# Redesigning a nanobody against a bacterial OmpA family protein

The starting design is a 126-residue nanobody that sits on its target, a bacterial OmpA family protein, mainly through its CDR1 loop. Every structure and outcome here is computed, so any effect on binding, however believable, remains a prediction.

Target sequence: MPDAVTFASSSTSITKEGMEILDKIWSVLSEYPDHMIMVEGHTDDVQIAERFKNRYASNWELSSARAHAVVHYLAKKRGADPKRLSAIGCGEYQPIADNETPEGRKMNRRVVIAVRSER

Starting nanobody: QVQLVESGGGPVEAGGSLRLSCAASGRFRVNLGMAWFRQAPGKEREFLSVLDVLLGLQSIADSVKGRFTMSRDPAKITVYLQMNGLKPEDTAVYYCAANDGNRPPYEINPNEDLDWGQGTQVTVSS

A model of the two together, with the target as the first chain:
């Protein structure tokens, strides 16, 4: 998925590769100032380990935190208008790959960006 | 769900030109791959062209290469099909198609996996 920003397990850190993807996305988004930007966070189905539960009580919180990391990148590093940005935590329930394999879980640990015409 | 609206069709004399537009609206992934197809009476839908900016993908079918070009409005999520040197054989309903960014529209077979516009009629008279 050329437009997905992937994450390590339990991580909300945007990798160098993720920043390169976001920069390409931003070049497209900056051409459409009237569209709302929807940042959707996702996890694999692995439950939050005990050592991380004080930061992320569930995959709902983790997916939301991933979305927020990308929102902050766009707003603070690229100057996106905050009025255009929304973050959505989707939890583990919209997989695009097989959670039973490490490769599939990596694909599911992602943020993707959608747009919508302003209302 | 993305909605696609084609425009720019109509009657044209042989040798003439038309520019078709397809505007995307609704909600869709930033990496929206968009394509043109056509369907002449009694024939199967024929792939014409595809554009996907994030994949760096642009191609056009050999049958129309040199006469048709596809482009994008850099300020909008709109694609165009510029059709020059039109022939009666180009008479068809022209369709815009899109996918949700996982792969190019022409790689998704069958057509039911794509989002389609309602089509615009192009009629080329002799």
């Amino acid at each position: 998925m050329p437009d997905a920003v992937t994450f390590a397990s339990s991580s909300t850190s945007i990798t160098k590769e993720g920043m390169e993807i976001l920069d390409k996305i931003w070049s497209v988004l900056s051409e459409y100032p009237d569209h709302m930007i929807m940042v959707e966070g996702h996890t694999d189905d692995v439950q939050i380990a005990e050592r991380f539960k004080n930061r992320y009580a569930s995959n709902w919180e983790l997916s939301s935190a991933r979305a927020h990391a990308v929102v902050h990148y766009l707003a603070k590093k690229r100057g996106a208008d905050p009025k255009r940005l929304s973050a959505i935590g989707c939890g583990e329930y919209q997989p695009i790959a097989d959670n039973e394999t490490p490769e599939g879980r990596k694909m599911n640990r992602r943020v993707v960006i959608a747009v919508r015409s302003e209302r | 769900q993305v909605q696609l609206v084609e425009s720019g069709g109509g009657p044209v004399e042989a040798g003439g030109s038309l520019r078709l537009s397809c505007a995307a609206s609704g909600r869709f992934r930033v990496n929206l791959g968009m394509a043109w197809f056509r369907q002449a009476p009694g024939k199967e839908r024929e792939f014409l062209s595809v554009l996907d900016v994030l994949l760096g993908l642009q191609s056009i079918a050999d049958s129309v290469k040199g006469r048709f070009t596809m482009s994008r409005d850099p300020a909008k999520i709109t694609v165009y099909l510029q059709m020059n040197g039109l022939k009666p054989e180009d008479t068809a309903v022209y369709y815009c198609a899109a996918n949700d960014g996982n792969r190019p529209p022409y790689e998704i077979n069958p057509n039911e996996d794509l989002d389609w516009g309602q089509g615009t009629q192009v009629t080329v008279s002799s």

Numbering runs sequentially along each chain, not by an antibody scheme. CDR1 lies along a target strand, with nanobody Phe28 and Val30 making backbone hydrogen bonds to target Val115 and Ile113. The loop's Arg27 and Arg29 form salt bridges with target Glu40 and Asp3, and Val30 also rests against Ile25 and Leu29 on a target helix. Each round modifies the reference, meaning the best design so far, and is compared with it.

1. Isoleucine goes in place of Phe28 in CDR1, which lies against target Val115, and threonine in place of Pro105 in CDR3, which has no lasting contact. The variant is superior by the score and becomes the reference. Ile28 keeps the backbone bond, while Thr105 only grazes target Met1. The nanobody shifts, bringing both CDR1 arginines against target Ala114, and Arg29 trades Asp3 for Glu40 as its partner. Isoleucine's β-branched shape suits strand pairing, which may help, but the two replacements cannot be separated.

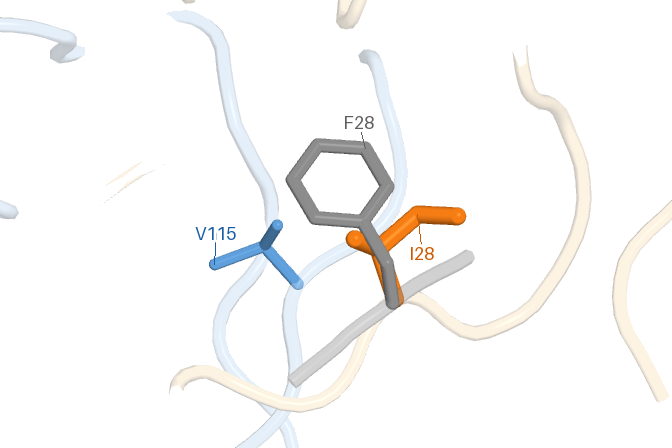
Isoleucine in place of Phe28 beside target Val115, with the old side chain gray, the new one orange and the target's residues blue. Throughout, dashed lines are the polar contacts of just the one model drawn; the text follows the consensus of the predictions, so the two can differ.

2. Two CDR3 replacements come together: proline in place of Asn102, which touches target Ile96 and hydrogen-bonds to Arg110, and aspartate in place of Pro104, which rests on target Asp3 and Ala4. By the score, the result is inferior. Neither new residue holds a contact, the pose moves, and nanobody Arg29 returns to Asp3. This pose probably draws support from the lost CDR3 contacts.

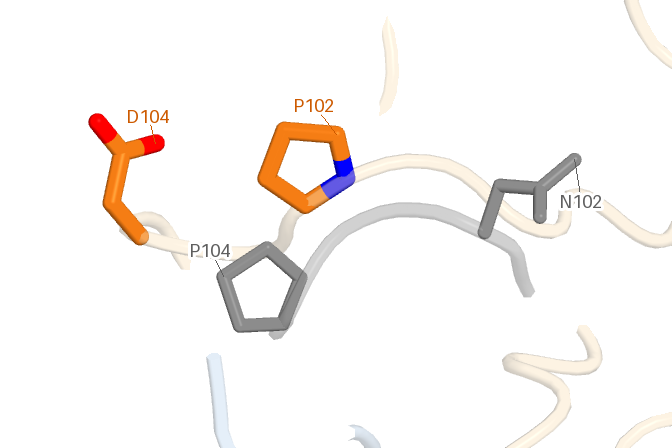
Proline in place of Asn102 and aspartate in place of Pro104, with the old binder laid onto the new pose and no target residue near enough to draw.

3. This round puts leucine in place of Arg27, which lies on target Met38 and Ala114 and pairs with Glu40, and aspartate in place of Glu107, a CDR3 residue with no steady partner. The score is about level, so the reference stays. Leu27 gives up the salt bridge but covers the same two nonpolar residues, and Asp107 remains free. Arginine's long hydrocarbon stem may matter more here than its charge.

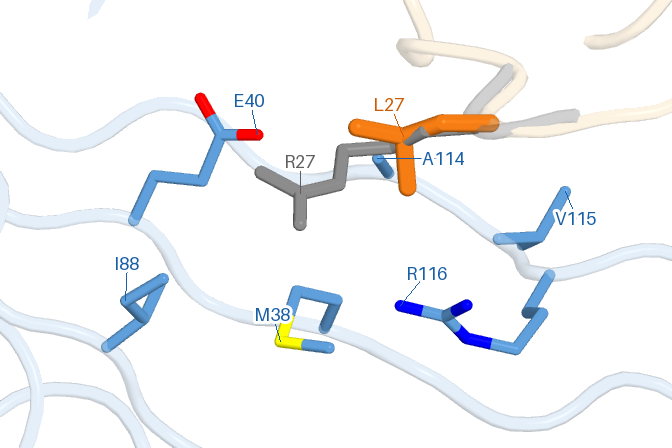
Leucine in place of Arg27, near target Met38, Glu40 and Ala114.

4. CDR3 takes threonine in place of Gly101, isoleucine in place of Arg103 and aspartate in place of Pro104. The glycine brushes target Val112, the arginine lies on Ile96 and bonds to its backbone, and the proline meets Asp3 and Ala4. This design is far inferior by the score. None of the new side chains finds a steady contact, and in the shifted pose nanobody Arg29 leaves Glu40, Val112 and Ala114 for Asp3. Again, detaching CDR3 seems to unsettle CDR1.

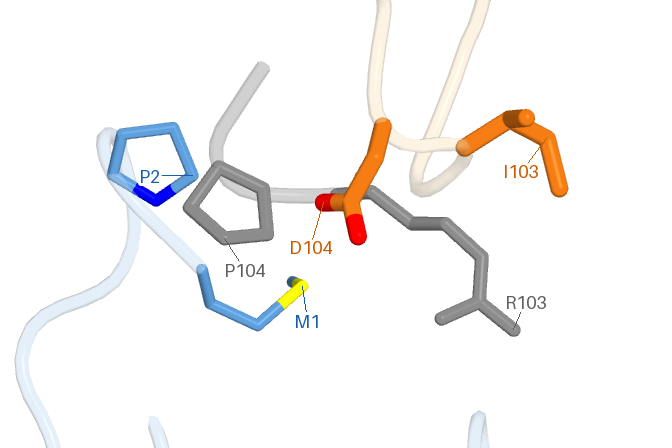
Aspartate in place of Pro104 and isoleucine in place of Arg103, near target Met1 and Pro2, with the old binder laid onto the new pose.

5. Next come isoleucine in place of Val30, phenylalanine in place of Leu54 in CDR2, and threonine in place of Gly101. The valine contacts target Ile25 and Ile113, whereas the leucine only skims Val28 and Val115, and the glycine Val112. The combination proves superior by the score and is the new reference. Phe54 settles against target Val28, Tyr32 and His35, Ile30 meets Asp3 and Leu29, and Thr101 has no lasting partner. As the pose shifts, the backbone bond to Ile113 goes, nanobody Gly26 gains one to Ser117, and Arg29 pairs with Asp3. A ring filling a scarcely used patch is a plausible explanation, though no replacement is tested alone.

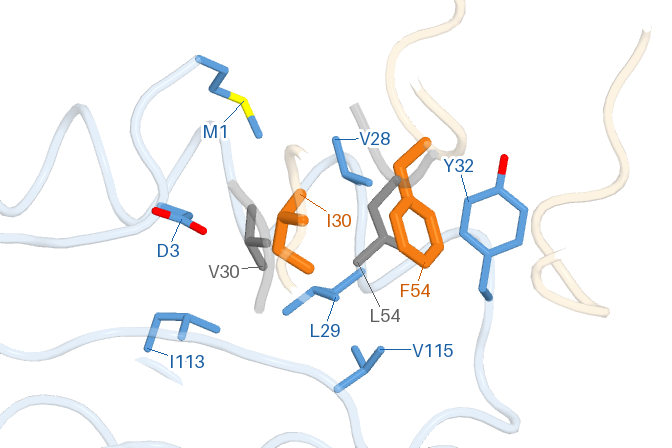
Isoleucine in place of Val30 and phenylalanine in place of Leu54, among target Asp3, Val28, Leu29 and Tyr32.

6. The replacements are histidine in place of Arg27, tyrosine in place of Arg29 and isoleucine in place of Phe54. The arginines pair with target Glu40 and Asp3 respectively, and the ring lies on Val28, Tyr32 and His35. By the score, the variant is far inferior. His27 and Tyr29 both hydrogen-bond to Glu40, but the pose moves, Ile54 only grazes the target, and nanobody Gly26 loses its bond to Ser117. Removing the ring at 54 or adding one at 29 could be responsible.

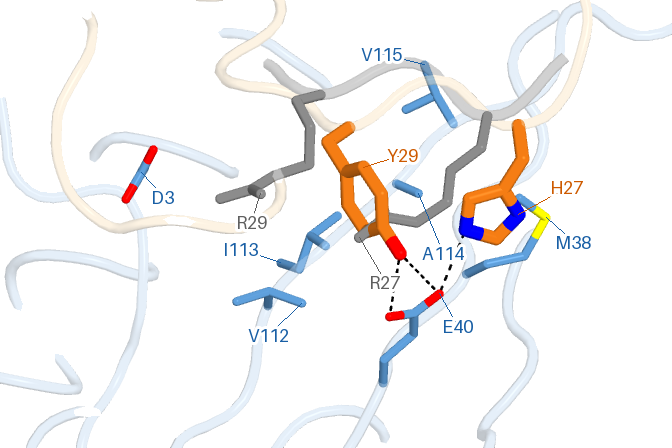
Histidine in place of Arg27 and tyrosine in place of Arg29, near target Met38, Glu40, Val112 and Ala114.

7. Lysine goes in place of Gly33, phenylalanine in place of Leu55 and isoleucine in place of Arg103. Of the old residues, only Leu55 holds a contact in this reference, with target Met1. The score hardly moves, and nothing is carried forward. Phe55 adds target Val28, but neighbouring Phe54 loses His35, so gain and loss may cancel. Lys33 and Ile103 stay unengaged.

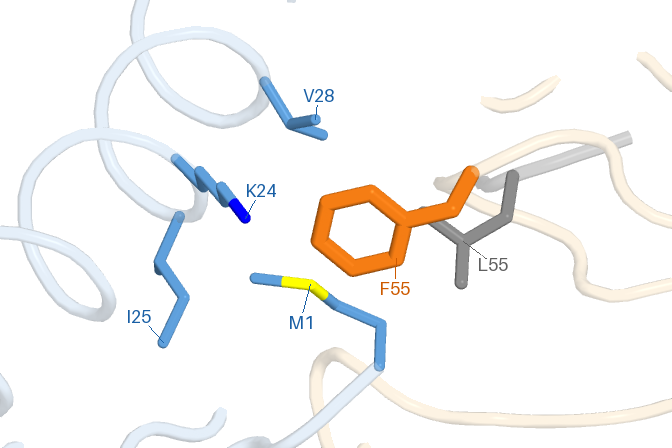
Phenylalanine in place of Leu55, near target Met1 and Val28.

8. This variant has tyrosine in place of Ile30, which sits against target Asp3 and Leu29, and phenylalanine in place of the unengaged Arg103. It comes out far inferior by the score. Tyr30 reaches target Met1, Asp3, Ile25 and Val28 and bonds to the Pro2 backbone, yet it leaves Leu29, and the bond from nanobody Gly26 to Ser117 disappears. Since Phe103 finds no partner, the likelier cause is a ring too bulky for position 30.

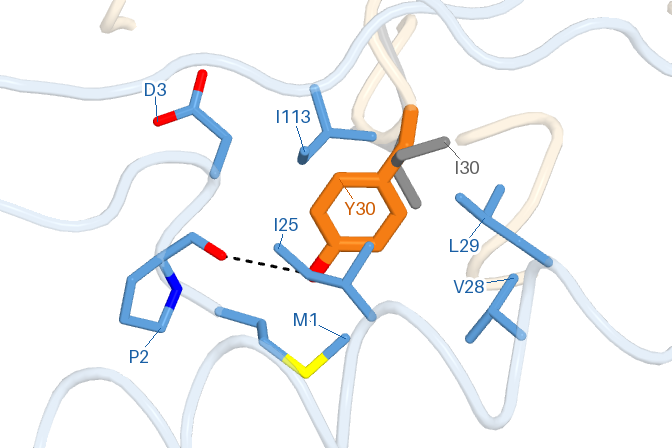
Tyrosine in place of Ile30, surrounded by target Pro2, Asp3, Ile25, Val28 and Leu29.

9. Lysine is tried in place of Asn31, Leu55 and Thr105. The asparagine lightly touches target Met1 and Asp3, the leucine rests on Met1, and the threonine is free. The score rates this design inferior. Lys31 lies against Asp3 without forming a salt bridge, Lys55 keeps Met1, and Lys105 stays free, while nanobody Gly26 again loses Ser117. Charges brought to the interface without pairing up may cost more than they return.

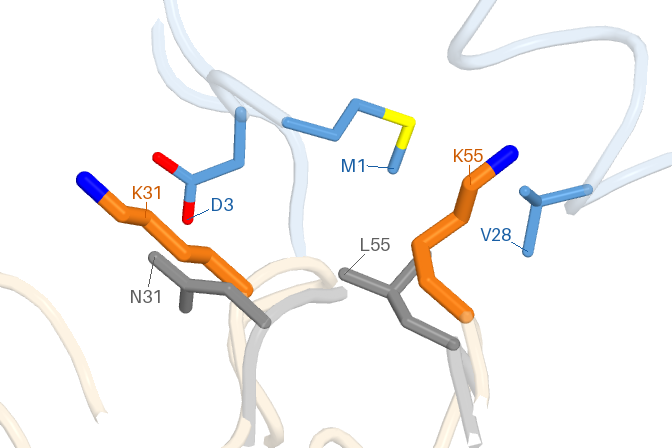
Lysine in place of both Leu55 and Asn31, near target Met1, Asp3 and Val28.

10. The round combines arginine in place of Ile30, methionine in place of Asn102 and valine in place of Pro104. Ile30 contacts target Asp3 and Leu29, Asn102 just brushes Ile96, and Pro104 now has no steady partner. The outcome is far inferior by the score. No reliable pose emerges, so new contacts cannot be read. A long, charged side chain in the largely nonpolar site around position 30 is a reasonable suspect.

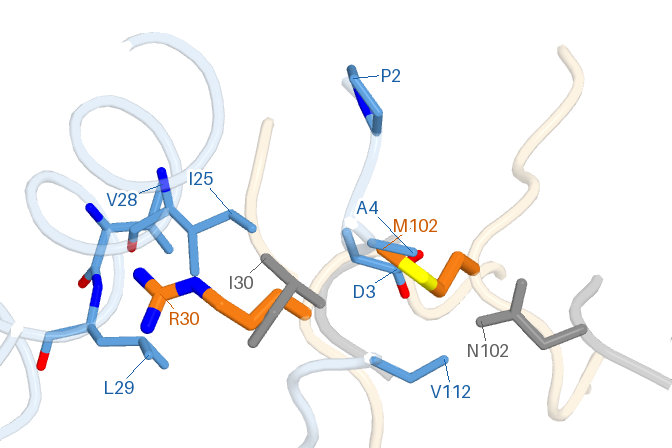
Arginine in place of Ile30 and methionine in place of Asn102, laid onto the earlier design's pose near target Asp3, Ile25 and Leu29.

11. Phenylalanine goes in place of Arg29, threonine in place of Ile30 and histidine in place of Phe54. The arginine contacts target Asp3 and Val112, the isoleucine Asp3 and Leu29, and the phenylalanine Val28, Tyr32 and His35. This too is far inferior by the score, and its placement is too uncertain to interpret. Making two hydrophobic contact residues more polar may hurt, as may the ring at 29.

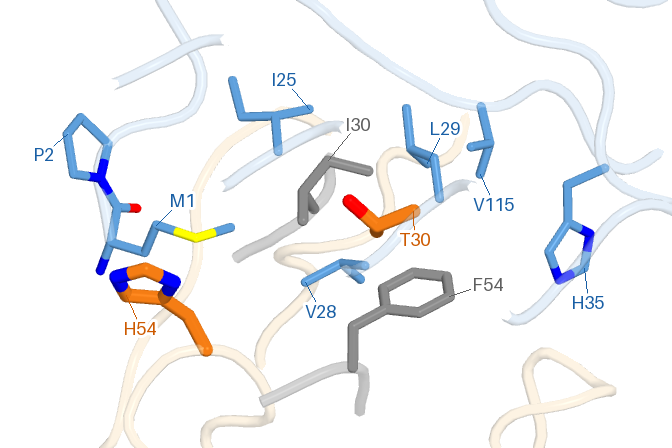
Threonine in place of Ile30 and histidine in place of Phe54, laid onto the earlier design's pose near target Val28, Leu29 and His35.

12. Here leucine stands in place of Arg29, which pairs with target Asp3 and lies on Val112, and proline in place of Asn102, which skims Ile96. The score is essentially unchanged, and the reference holds. Leu29 rests on target Ala114, Pro102 grazes Asp3, and nanobody Asn31 gains a bond to the Met1 backbone. The salt bridge at 29 appears dispensable, at least in this combination.

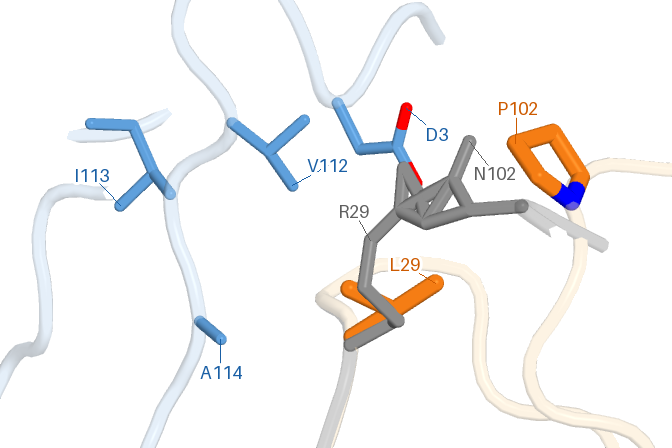
Leucine in place of Arg29 and proline in place of Asn102, near target Asp3, Val112 and Ala114.

13. The replacements of round 2 return on the current reference: proline in place of Asn102, now only brushing target Ile96, and aspartate in place of the free Pro104. This time the score shows no real difference, and the reference is kept. Pro102 grazes target Met1, Asp104 has no partner, and nanobody Asn31 bonds to the Met1 backbone. Since the shift in round 5, these positions apparently have little to lose.

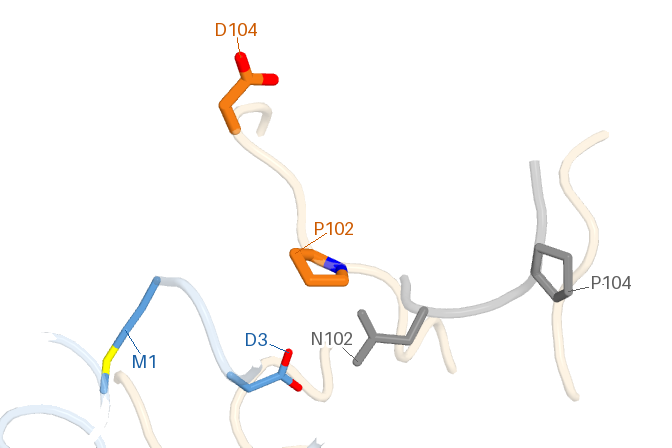
Proline in place of Asn102 and aspartate in place of Pro104, near target Met1 and Asp3, with the old binder laid onto the new pose.

14. Tyrosine goes in place of Leu55, which touches target Met1, and serine in place of the unengaged Thr105. The variant is on a par with the reference by the score and is not adopted. Tyr55 spreads over target Met1, Pro2 and Val28 and bonds to the Pro2 backbone, while Ser105 stays free. The contacts do not explain why this brings no gain.

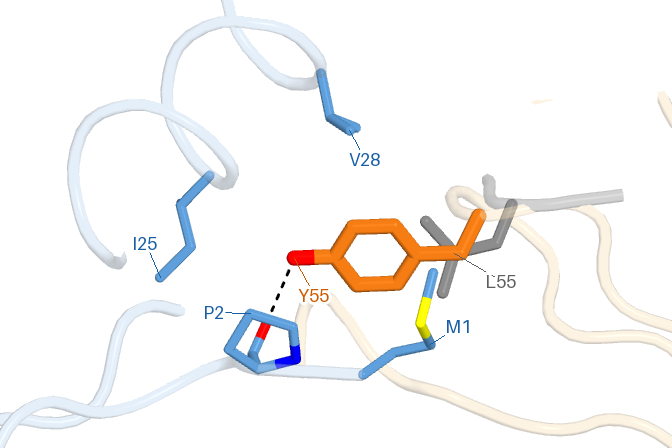
Tyrosine in place of Leu55, near target Met1, Pro2 and Val28.

15. Serine in place of the free Thr105 is now paired with tyrosine in place of Arg29, whose partners are target Asp3 and Val112. By the score, this design is far inferior. Tyr29 bonds to target Glu40 and covers Val112 and Ala114, but nanobody Phe54 loses target Tyr32. Ser105 has no steady contact and accompanied a level result in round 14, which points to the tyrosine. Given that leucine is tolerated, the trouble is more likely the rigid ring than the lost charge.

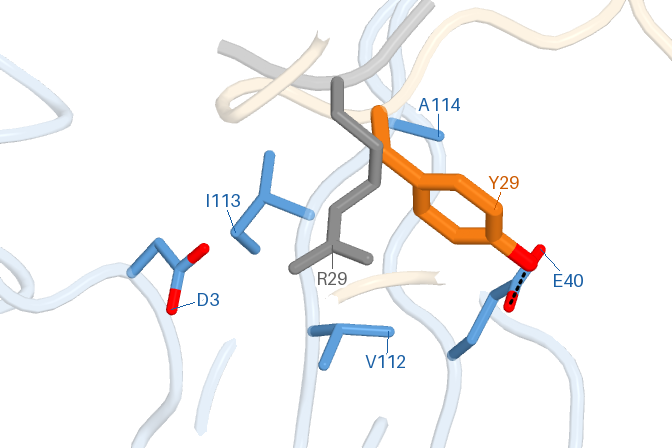
Tyrosine in place of Arg29, near target Asp3, Glu40, Val112 and Ala114.

The best design overall comes from round 5 and carries Ile28, Ile30, Phe54, Thr101 and Thr105. It is far superior to the start by the score, and its interface is predicted with moderate confidence.

Final nanobody: QVQLVESGGGPVEAGGSLRLSCAASGRIRINLGMAWFRQAPGKEREFLSVLDVFLGLQSIADSVKGRFTMSRDPAKITVYLQMNGLKPEDTAVYYCAANDTNRPTYEINPNEDLDWGQGTQVTVSS

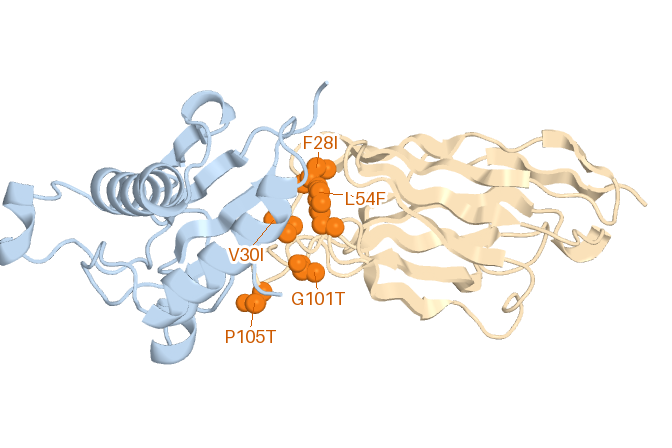
The whole final complex, with the target pale blue, the nanobody pale orange and the side chains that differ from the start as orange spheres.

The predictions favor a CDR1 that pairs with the target's strand edge, with nanobody Gly26 and Ile28 making backbone bonds to Ser117 and Val115. Beside it, they favor a compact, branched hydrophobic residue at 30, against target Leu29, and phenylalanine at 54, over target Val28, Tyr32 and His35, although these two arrive together. Framework residues Pro74 and Ile77 add contacts around target His35. Nanobody positions 27 and 29 accept arginine or leucine in the backgrounds tested, 55 tolerates leucine or an aromatic, and CDR3 contributes little in the final pose.

The predictions argue against aromatic rings at 29, bulky or polar residues at 30, giving up phenylalanine at 54, and adding several unpaired lysines, though each warning comes from combined replacements. Extra contacts alone do not improve predicted binding, and preserving the strand pairing and hydrophobic fit appears to matter more.